# Sequence variants of a minibinder against a DUF7665 domain-containing protein

The starting design is a helical minibinder of 93 residues, and modeling gives it no settled position on its target, a DUF7665 domain-containing protein from Alphaproteobacteria. All structures here are computed, so every effect on binding is a prediction rather than a measurement.

Target sequence: MGDPLAARPDEIALRRDLAAGRFRLGVATGRWRLESIAFPHAVASVIAADGIAYGLRFECSDYPRTAVTASPWDVERDQPLAPAMWPKGTSRIPLAFNPQWKNGTCLYLPCDRVSIQGHDPWRTKHPHLLWEPSKGICKYLAIVHELLNSGEYGGRRAVAA

Starting binder: MDEEEFDRGWSRPGGYSDFIDEEEIRRLPEKYQEGVRKFAKRPEKVLDAIEYELSTEELYSLFKEKLRELLVDKLGMSEEEFEELMRVFERRR

Folding the sequences together gives this model.
């Protein structure tokens, strides 16, 4: 657990972005909300087309120079989201939200620190999806928001037992 | 993993382009939509200009007071909505 009196530059930058206009406009327009910060982690929820809030737990070490990595998160229970409760759909949805990828510990997206590794072709094929330090976590959130509000999104399949 | 299917899904028009789109702007009270629309098109430039003006607490207080006069007093925005909007302008000190 970090020492609050010795707050690090990466934690300061993250907290600044989460308090800044880009993030707050997303909150005001109903795209997402902040659930918690326990640096280097932060949990935010993205609001899907059917109103379901999908938690994402971000690991934010060396933010914003280094991209974040995020996994679906059960906010109520503060634990990984059960695979049966992940967003379902067609095309991009099961590809991006793939419980088999890295055992469900990250999303399969070019903006994700873990998933970009080993995918150098994504840098030329999908440059608009790459992590941008100047936009930070909000870019990640915006990409997920577009997915969960696209016509490909089909809701949640099952309720956790 | 099927990289061709992944590439095909993300090559279609209408993916990510702005973080606030027109449909989302229309959810806001109408009297604020045009200002947010301008902000959403060039948020970095607007935020950079505001951040320069907000380099001290005194300048920030004056800016916030003037916006409150316009948005809350003259345009009827609630205090809660005003404070939420002010956080839009608080990128960094």
């Amino acid at each position: 657990m970090g020492d609050p009196l010795a707050a690090r530059p990466d934690e300061i930058a993250l907290r600044r972005d989460l308090a800044a206009g880009r993030f707050r406009l997303g909150v005001a327009t109903g795209r997402w909300r902040l659930e918690s910060i326990a640096f280097p982690h932060a949990v935010a929820s993205v609001i899907a087309a059917d109103g379901i809030a999908y938690g994402l737990r971000f690991e934010c070490s060396d933010y914003p120079r280094t991209a974040v990595t995020a996994s679906p998160w059960d906010v109520e229970r503060d634990q990984p989201l059960a695979p049966a409760m992940w967003p379902k759909g067609t095309s991009r949805i099961p590809l991006a939200f793939n419980p088999q990828w890295k055992n469900g510990t990250c999303l399969y997206l070019p903006c994700d620190r873990v998933s970009i590794q080993g995918h150098d072709p994504w840098r030329t094929k999908h440059p608009h999806l790459l992590w941008e330090p100047s936009k930070g976590i909000c870019k990640y959130l915006a990409i997920v928001h577009e997915l969960l509000n696209s016509g490909e999104y089909g809701g949640r399949r099952a309720v956790a037992a | 993993m099927d990289e061709e299917e992944f590439d095909r899904g993300w090559s279609r028009p209408g993916g990510y382009s702005d973080f606030i789109d027109e449909e989302e702007i229309r959810r806001l009270p109408e009297k604020y939509q045009e200002g947010v629309r301008k902000f959403a098109k060039r948020p970095e430039k607007v935020l950079d200009a505001i951040e320069y003006e907000l380099s001290t607490e005194e300048l920030y207080s004056l800016f916030k007071e003037k916006l409150r006069e316009l948005l809350v007093d003259k345009l009827g925005m609630s205090e809660e909505e005003f404070e939420e909007l002010m956080r839009v302008f608080e990128r960094r000190r």

Each variant is made from, and compared with, the best design so far, called the template. Swaps always refer to binder residues, and target residues are identified as such.

1. With E84L included, the binder is predicted to track the template closely. The swap replaces a negative charge in helix 5 with a hydrophobic side chain. The variant can be placed on the target, but L84 makes no consistent contact there, which may be why it matters little. The starting design remains the template.

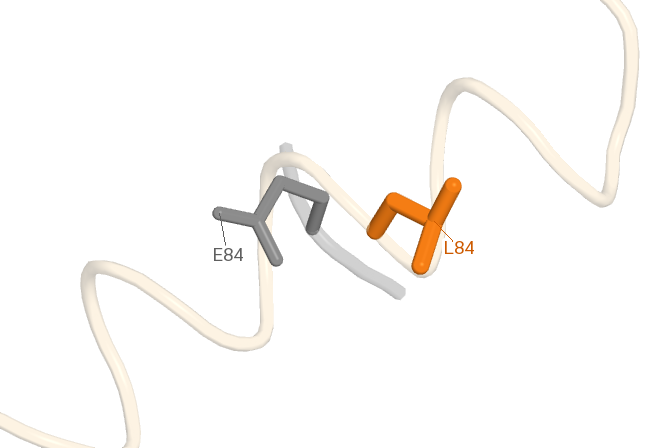
E84L, with the old binder overlaid on the new pose, the old side chain gray and the new one orange; target residues, blue in these close-ups, are too distant to appear here. Dashes in these pictures mark polar contacts in a single prediction; the discussion ignores those that don't recur across predictions.

2. In the presence of F6Q+L28Y+E44L+F89I, modeled binding appears diminished. The swaps remove aromatic rings from helices 1 and 5, add one in a loop, and take a charge off helix 3. Neither design docks reliably, and no single swap can be blamed. None is kept.

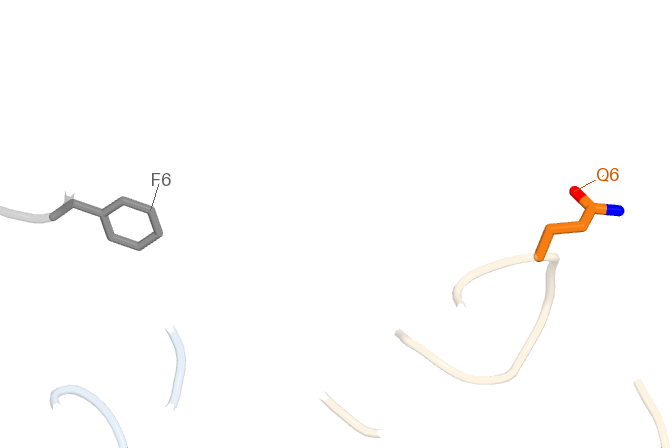
F6Q, with the old binder overlaid on the new pose and no target residue near enough to draw.

3. Variant W10Y is predicted to be affinity-lowering. This helix 1 position stays aromatic but takes a smaller ring bearing a hydroxyl. The broader surface of tryptophan may be useful, although neither design has a dependable pose to confirm it. W10 stays.

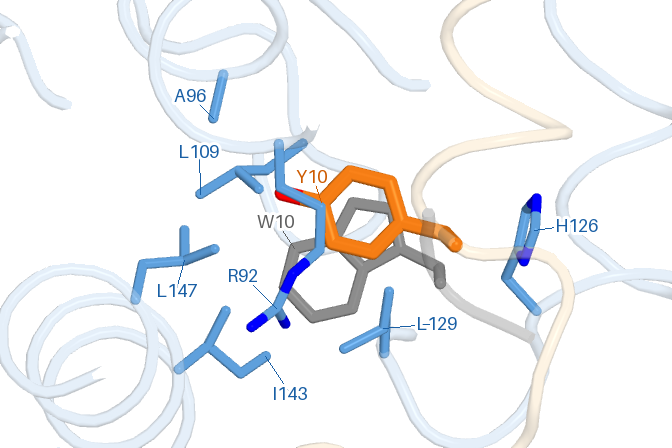
W10Y with target R92, L109, H126, L129, I143 and L147.

4. As a result of D7V, predicted affinity toward the target drops. Valine removes a charge from helix 1, and its branching next to the backbone suits helices poorly. Either could contribute, but the binder's placement is uncertain before and after. The swap is discarded.

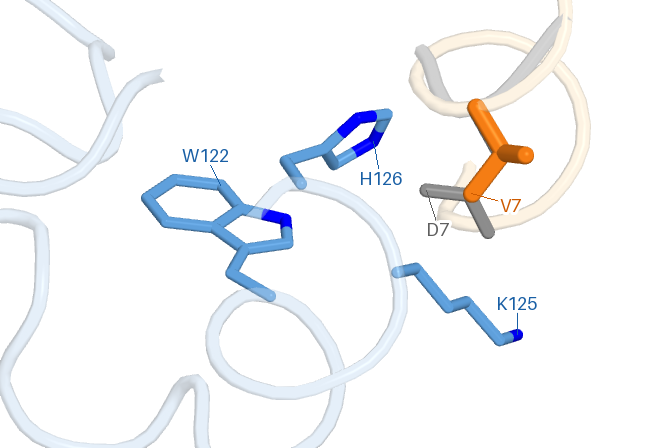
D7V with target W122, K125 and H126.

5. The model suggests that D7M leaves affinity about where it was. This variant does take up a defined position, with M7 lying against target W122 and H126. A long, flexible side chain fits well against rings, which may offset the lost charge in a way valine does not. The template is unchanged.

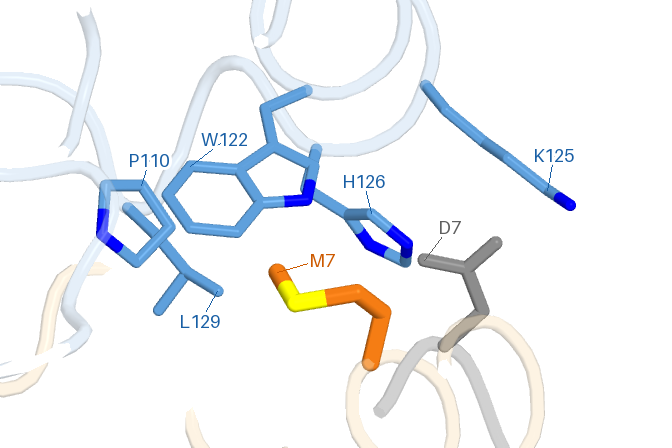
D7M with target P110, W122, K125, H126 and L129.

6. As long as F6M is included, the binder is expected to underperform the template. A flexible chain replaces a rigid ring in helix 1, and there are no trustworthy contacts to compare. Both variants lacking F6 fare worse, suggesting that the ring is useful, though only this one isolates the position. F6 is retained.

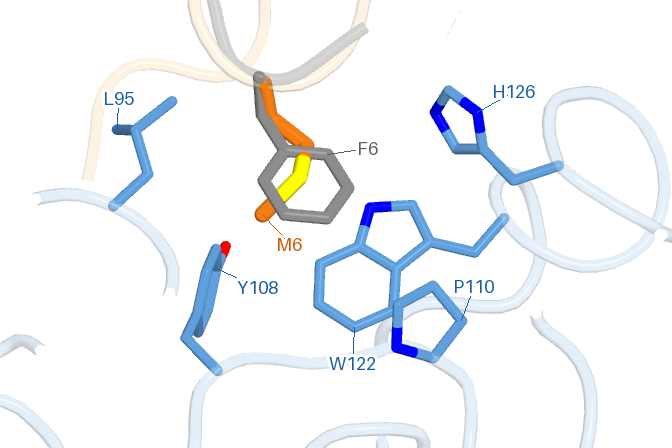
F6M with target L95, Y108, P110, W122 and H126.

7. In the presence of E23S, predicted binding appears enhanced. The previously unsettled binder now adopts a clear pose, in which S23 of helix 2 hydrogen-bonds to the backbone of target N149. A small, neutral side chain plausibly fits here better than a long acidic one, especially with target E146 nearby. The E23S variant becomes the template.

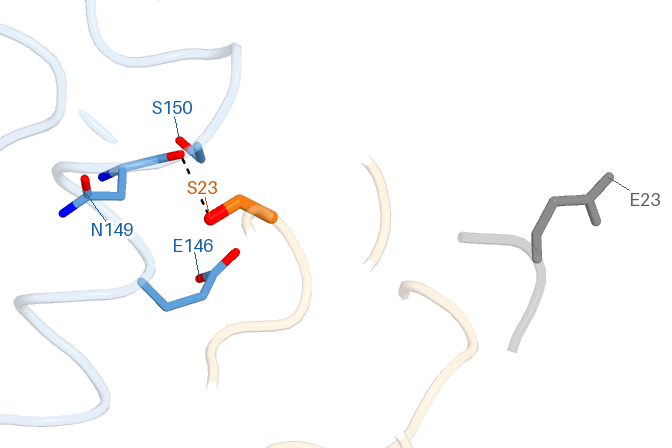
E23S with target E146, N149 and S150, the old binder overlaid on the new pose.

8. Variant D7M, made on the new template, is predicted to be strongly affinity-lowering. In this template D7 forms a salt bridge with target K125, and both touches and hydrogen-bonds to target H126. Methionine cannot replace those polar bonds, and the pose becomes uncertain. The same swap is neutral in variant 5, perhaps because the starting design has no settled interface to lose. D7 stays.

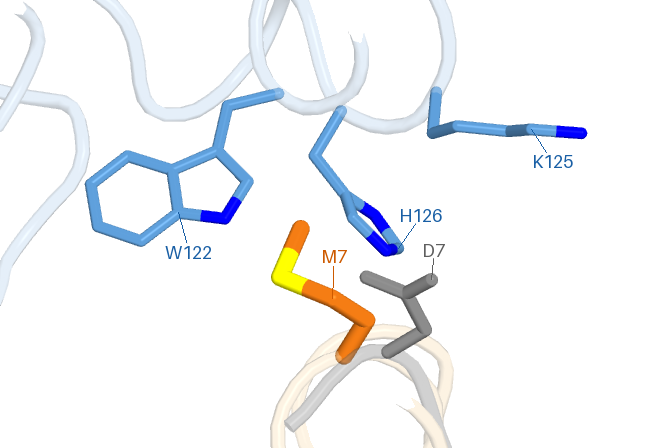
D7M with target W122, K125 and H126.

9. As a result of D18I, much of the predicted affinity is lost. D18, in the loop between helices 1 and 2, forms salt bridges with target R22 and K135, while its backbone hydrogen-bonds to target R31. Isoleucine offers this basic patch bulk without charge, a likely reason the binder no longer docks reliably. The swap is dropped.

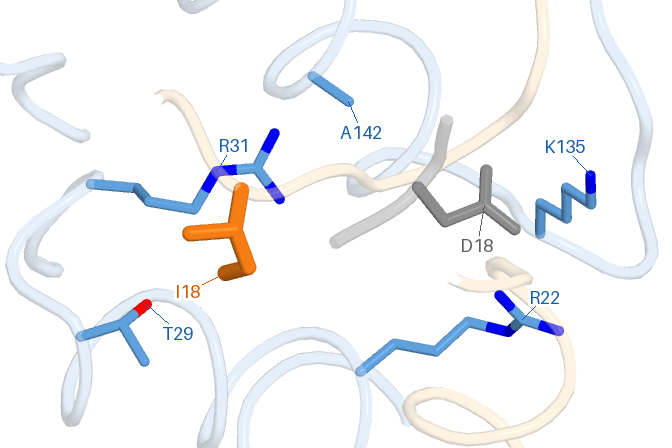
D18I overlaid on the template's pose, with target R22, T29, R31, K135 and A142.

10. The model suggests that D18V leaves affinity far lower than before. Valine is smaller than isoleucine but equally unable to pair with target R22 and K135, and again no clear pose emerges. Both residues branch next to the backbone, so strain in the loop could add to the cost. The template stands.

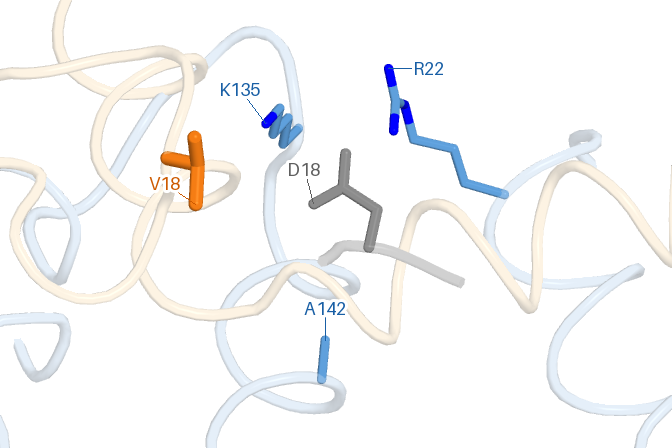
D18V overlaid on the template's pose, with target R22, K135 and A142.

11. As long as E5I+R12Y+D21E+R92D is included, the binder is expected to fall far short of the template. Before the swaps, E5 in helix 1 rests on target L95, and loop residue R12 pairs with target E152 while lying near the like-charged target R92. Loop residue D21 forms a salt bridge with target R31, hydrogen-bonds to target H145 and touches target E146. The binder's own R92, in helix 5, hydrogen-bonds to the backbone of target T29 and G30, a donor role aspartate cannot fill. The variant has no dependable placement, and the loss cannot be apportioned among the swaps. All are discarded.

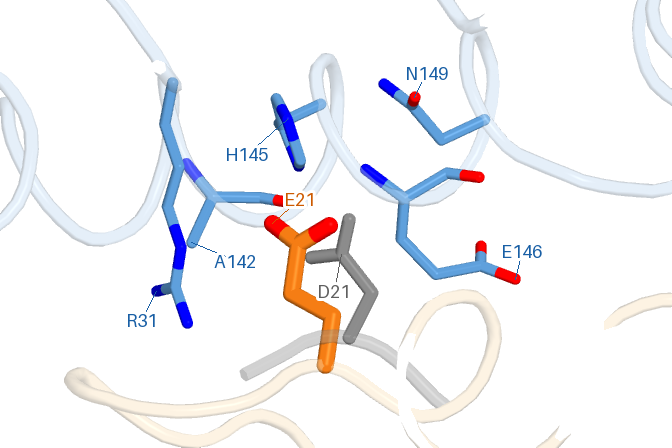
D21E with target R31, A142, H145, E146 and N149.

12. In the presence of Y52D, modeled binding appears enhanced. Y52 in helix 3 has no lasting contact with the target, whereas D52 hydrogen-bonds through its backbone to target R24. Since that bond does not use the side chain, the benefit may be indirect, with a small acidic residue letting this end of the helix approach the arginine. Y52D joins E23S in the template.

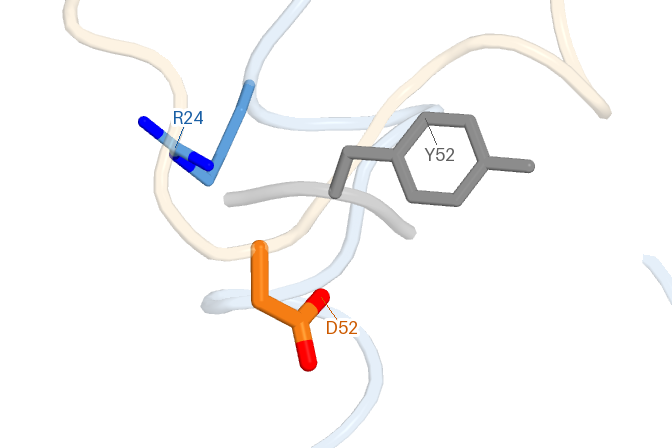
Y52D with target R24, the old binder overlaid on the new pose.

13. Variant D18A is predicted to be strongly affinity-lowering. The loop gives up its salt bridge to target R22, and the binder's position becomes ill defined. Alanine is small and unbranched, so the missing charge is the simplest explanation shared with D18I and D18V. The template is unchanged.

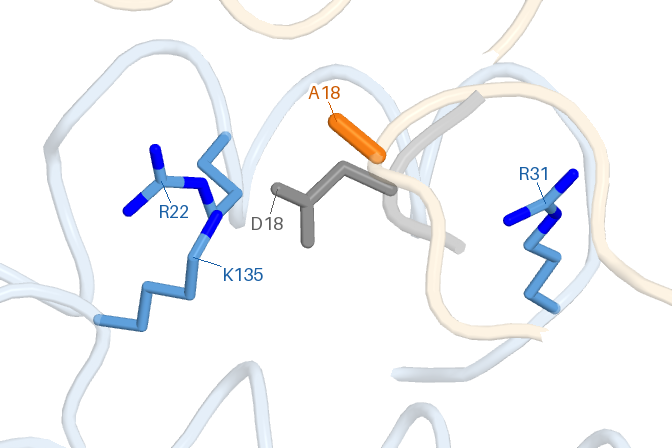
D18A with target R22, R31 and K135.

14. As a result of D18A+D21S+P43F+E51G, predicted affinity is gained. In the loop, A18 trades the salt bridge for close contact with target R22 and W32 and a backbone hydrogen bond to target R31. S21 still touches target E146 but lacks the bonds D21 makes to target R31 and H145. In helix 3, F43 reaches target L25 where proline has no stable contact, and G51 turns a glancing contact with target R24 into a backbone hydrogen bond. Elsewhere, binder S23 gains hydrogen bonds to target E146, and binder D48 pairs with target R22. Binder Y16 and L59 lose contact with target K139 and A28, respectively, and binder R92 no longer sits near the positive charge of target R31. D48 taking over the salt bridge may explain why D18A is tolerated here, but no swap can be credited individually. All four are carried forward.

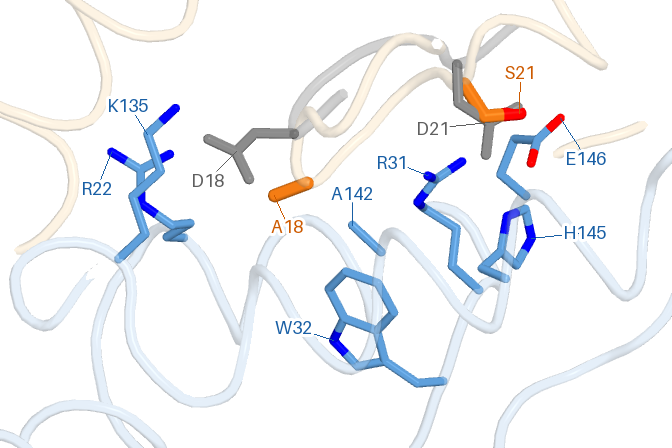
D18A+D21S with target R22, R31, W32, K135, A142, H145 and E146.

15. The model suggests that E24D leaves affinity lower than before. The shorter acid in helix 2 keeps the salt bridge to target R31, so the local contacts do not explain the decline. Farther away, binder L59 loses contact with target R24, which may reflect a shift in how the binder sits. E24 is retained.

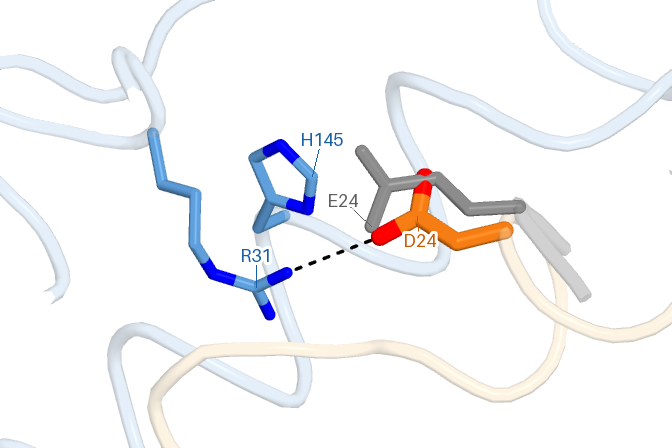
E24D with target R31 and H145.

16. With F19V included, the binder is predicted to outbind the template. The smaller loop residue still rests against target L25 and adds a backbone hydrogen bond to target R31. Binder S21 gains a hydrogen bond to target H145, and binder S23 and E24 settle against target N149 and H145, respectively. In exchange, A18 leaves target W32 and E24 loses its salt bridge with target R31. Removing the ring plausibly lets the loop and helix 2 seat more closely. The swap is kept.

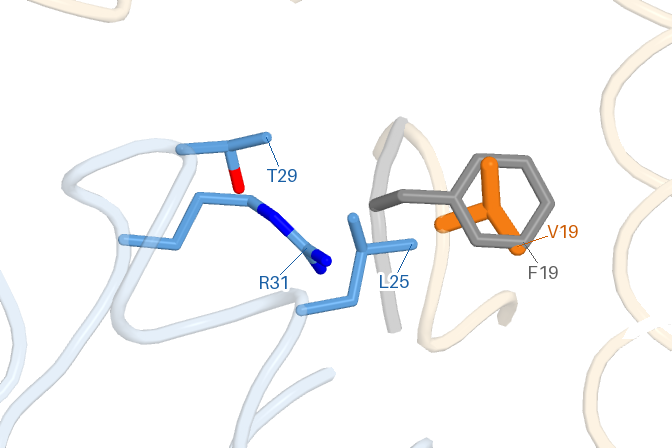
F19V with target L25, T29 and R31.

The best design overall is variant 16, which carries D18A+F19V+D21S+E23S+P43F+E51G+Y52D. It has a well-defined modeled interface and is predicted to bind far better than the starting design.

Final binder: MDEEEFDRGWSRPGGYSAVISESEIRRLPEKYQEGVRKFAKRFEKVLDAIGDELSTEELYSLFKEKLRELLVDKLGMSEEEFEELMRVFERRR

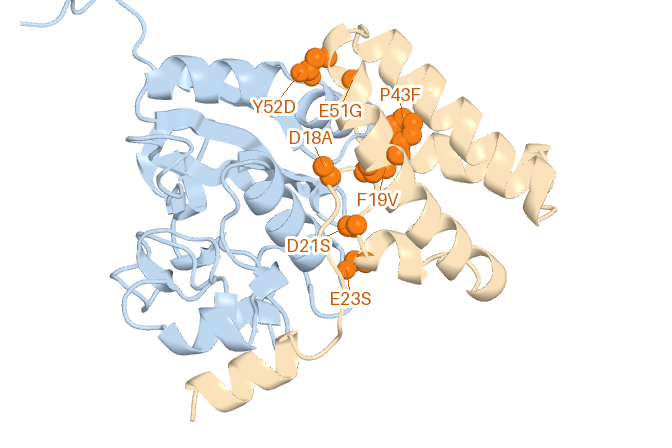
The final complex, with the target pale blue, the binder pale orange and the side chains that differ from the start as orange spheres.

Against this target, the predictions favor large aromatic residues in and just after helix 1. Binder F6 lies against target Y108, P110, W122 and H126, binder W10 against target R92, L129 and L147, and binder Y16 against target H128, L129, A142 and I143. Beside them, aspartate is favored at position 7, facing target K125 and H126.

Along the following loop and the start of helix 2, the predictions favor small side chains. Valine at 19 and serine at 23 each help as single swaps, accompanied by hydrogen bonds to target R31 and N149, while A18 and S21 are supported only as part of a group.

The target stretch from G21 to T29 is met by a mix of hydrophobic and polar groups. Binder F43, L47, Y60, F63 and F89 cover target L25, A28 and T29, and the binder acids E44 and D48 pair with target R22. Binder G51, L54 and T56 hydrogen-bond to target R24, and aspartate is preferred to tyrosine at nearby position 52. Most of these contacts are not tested individually.

The predictions disfavor shrinking or removing the rings at 6 and 10, placing a hydrophobic residue at 7 once the binder is seated, and shortening E24. They also strongly disfavor removing D18 on its own: its loss is tolerated only in a combination where another acid engages target R22.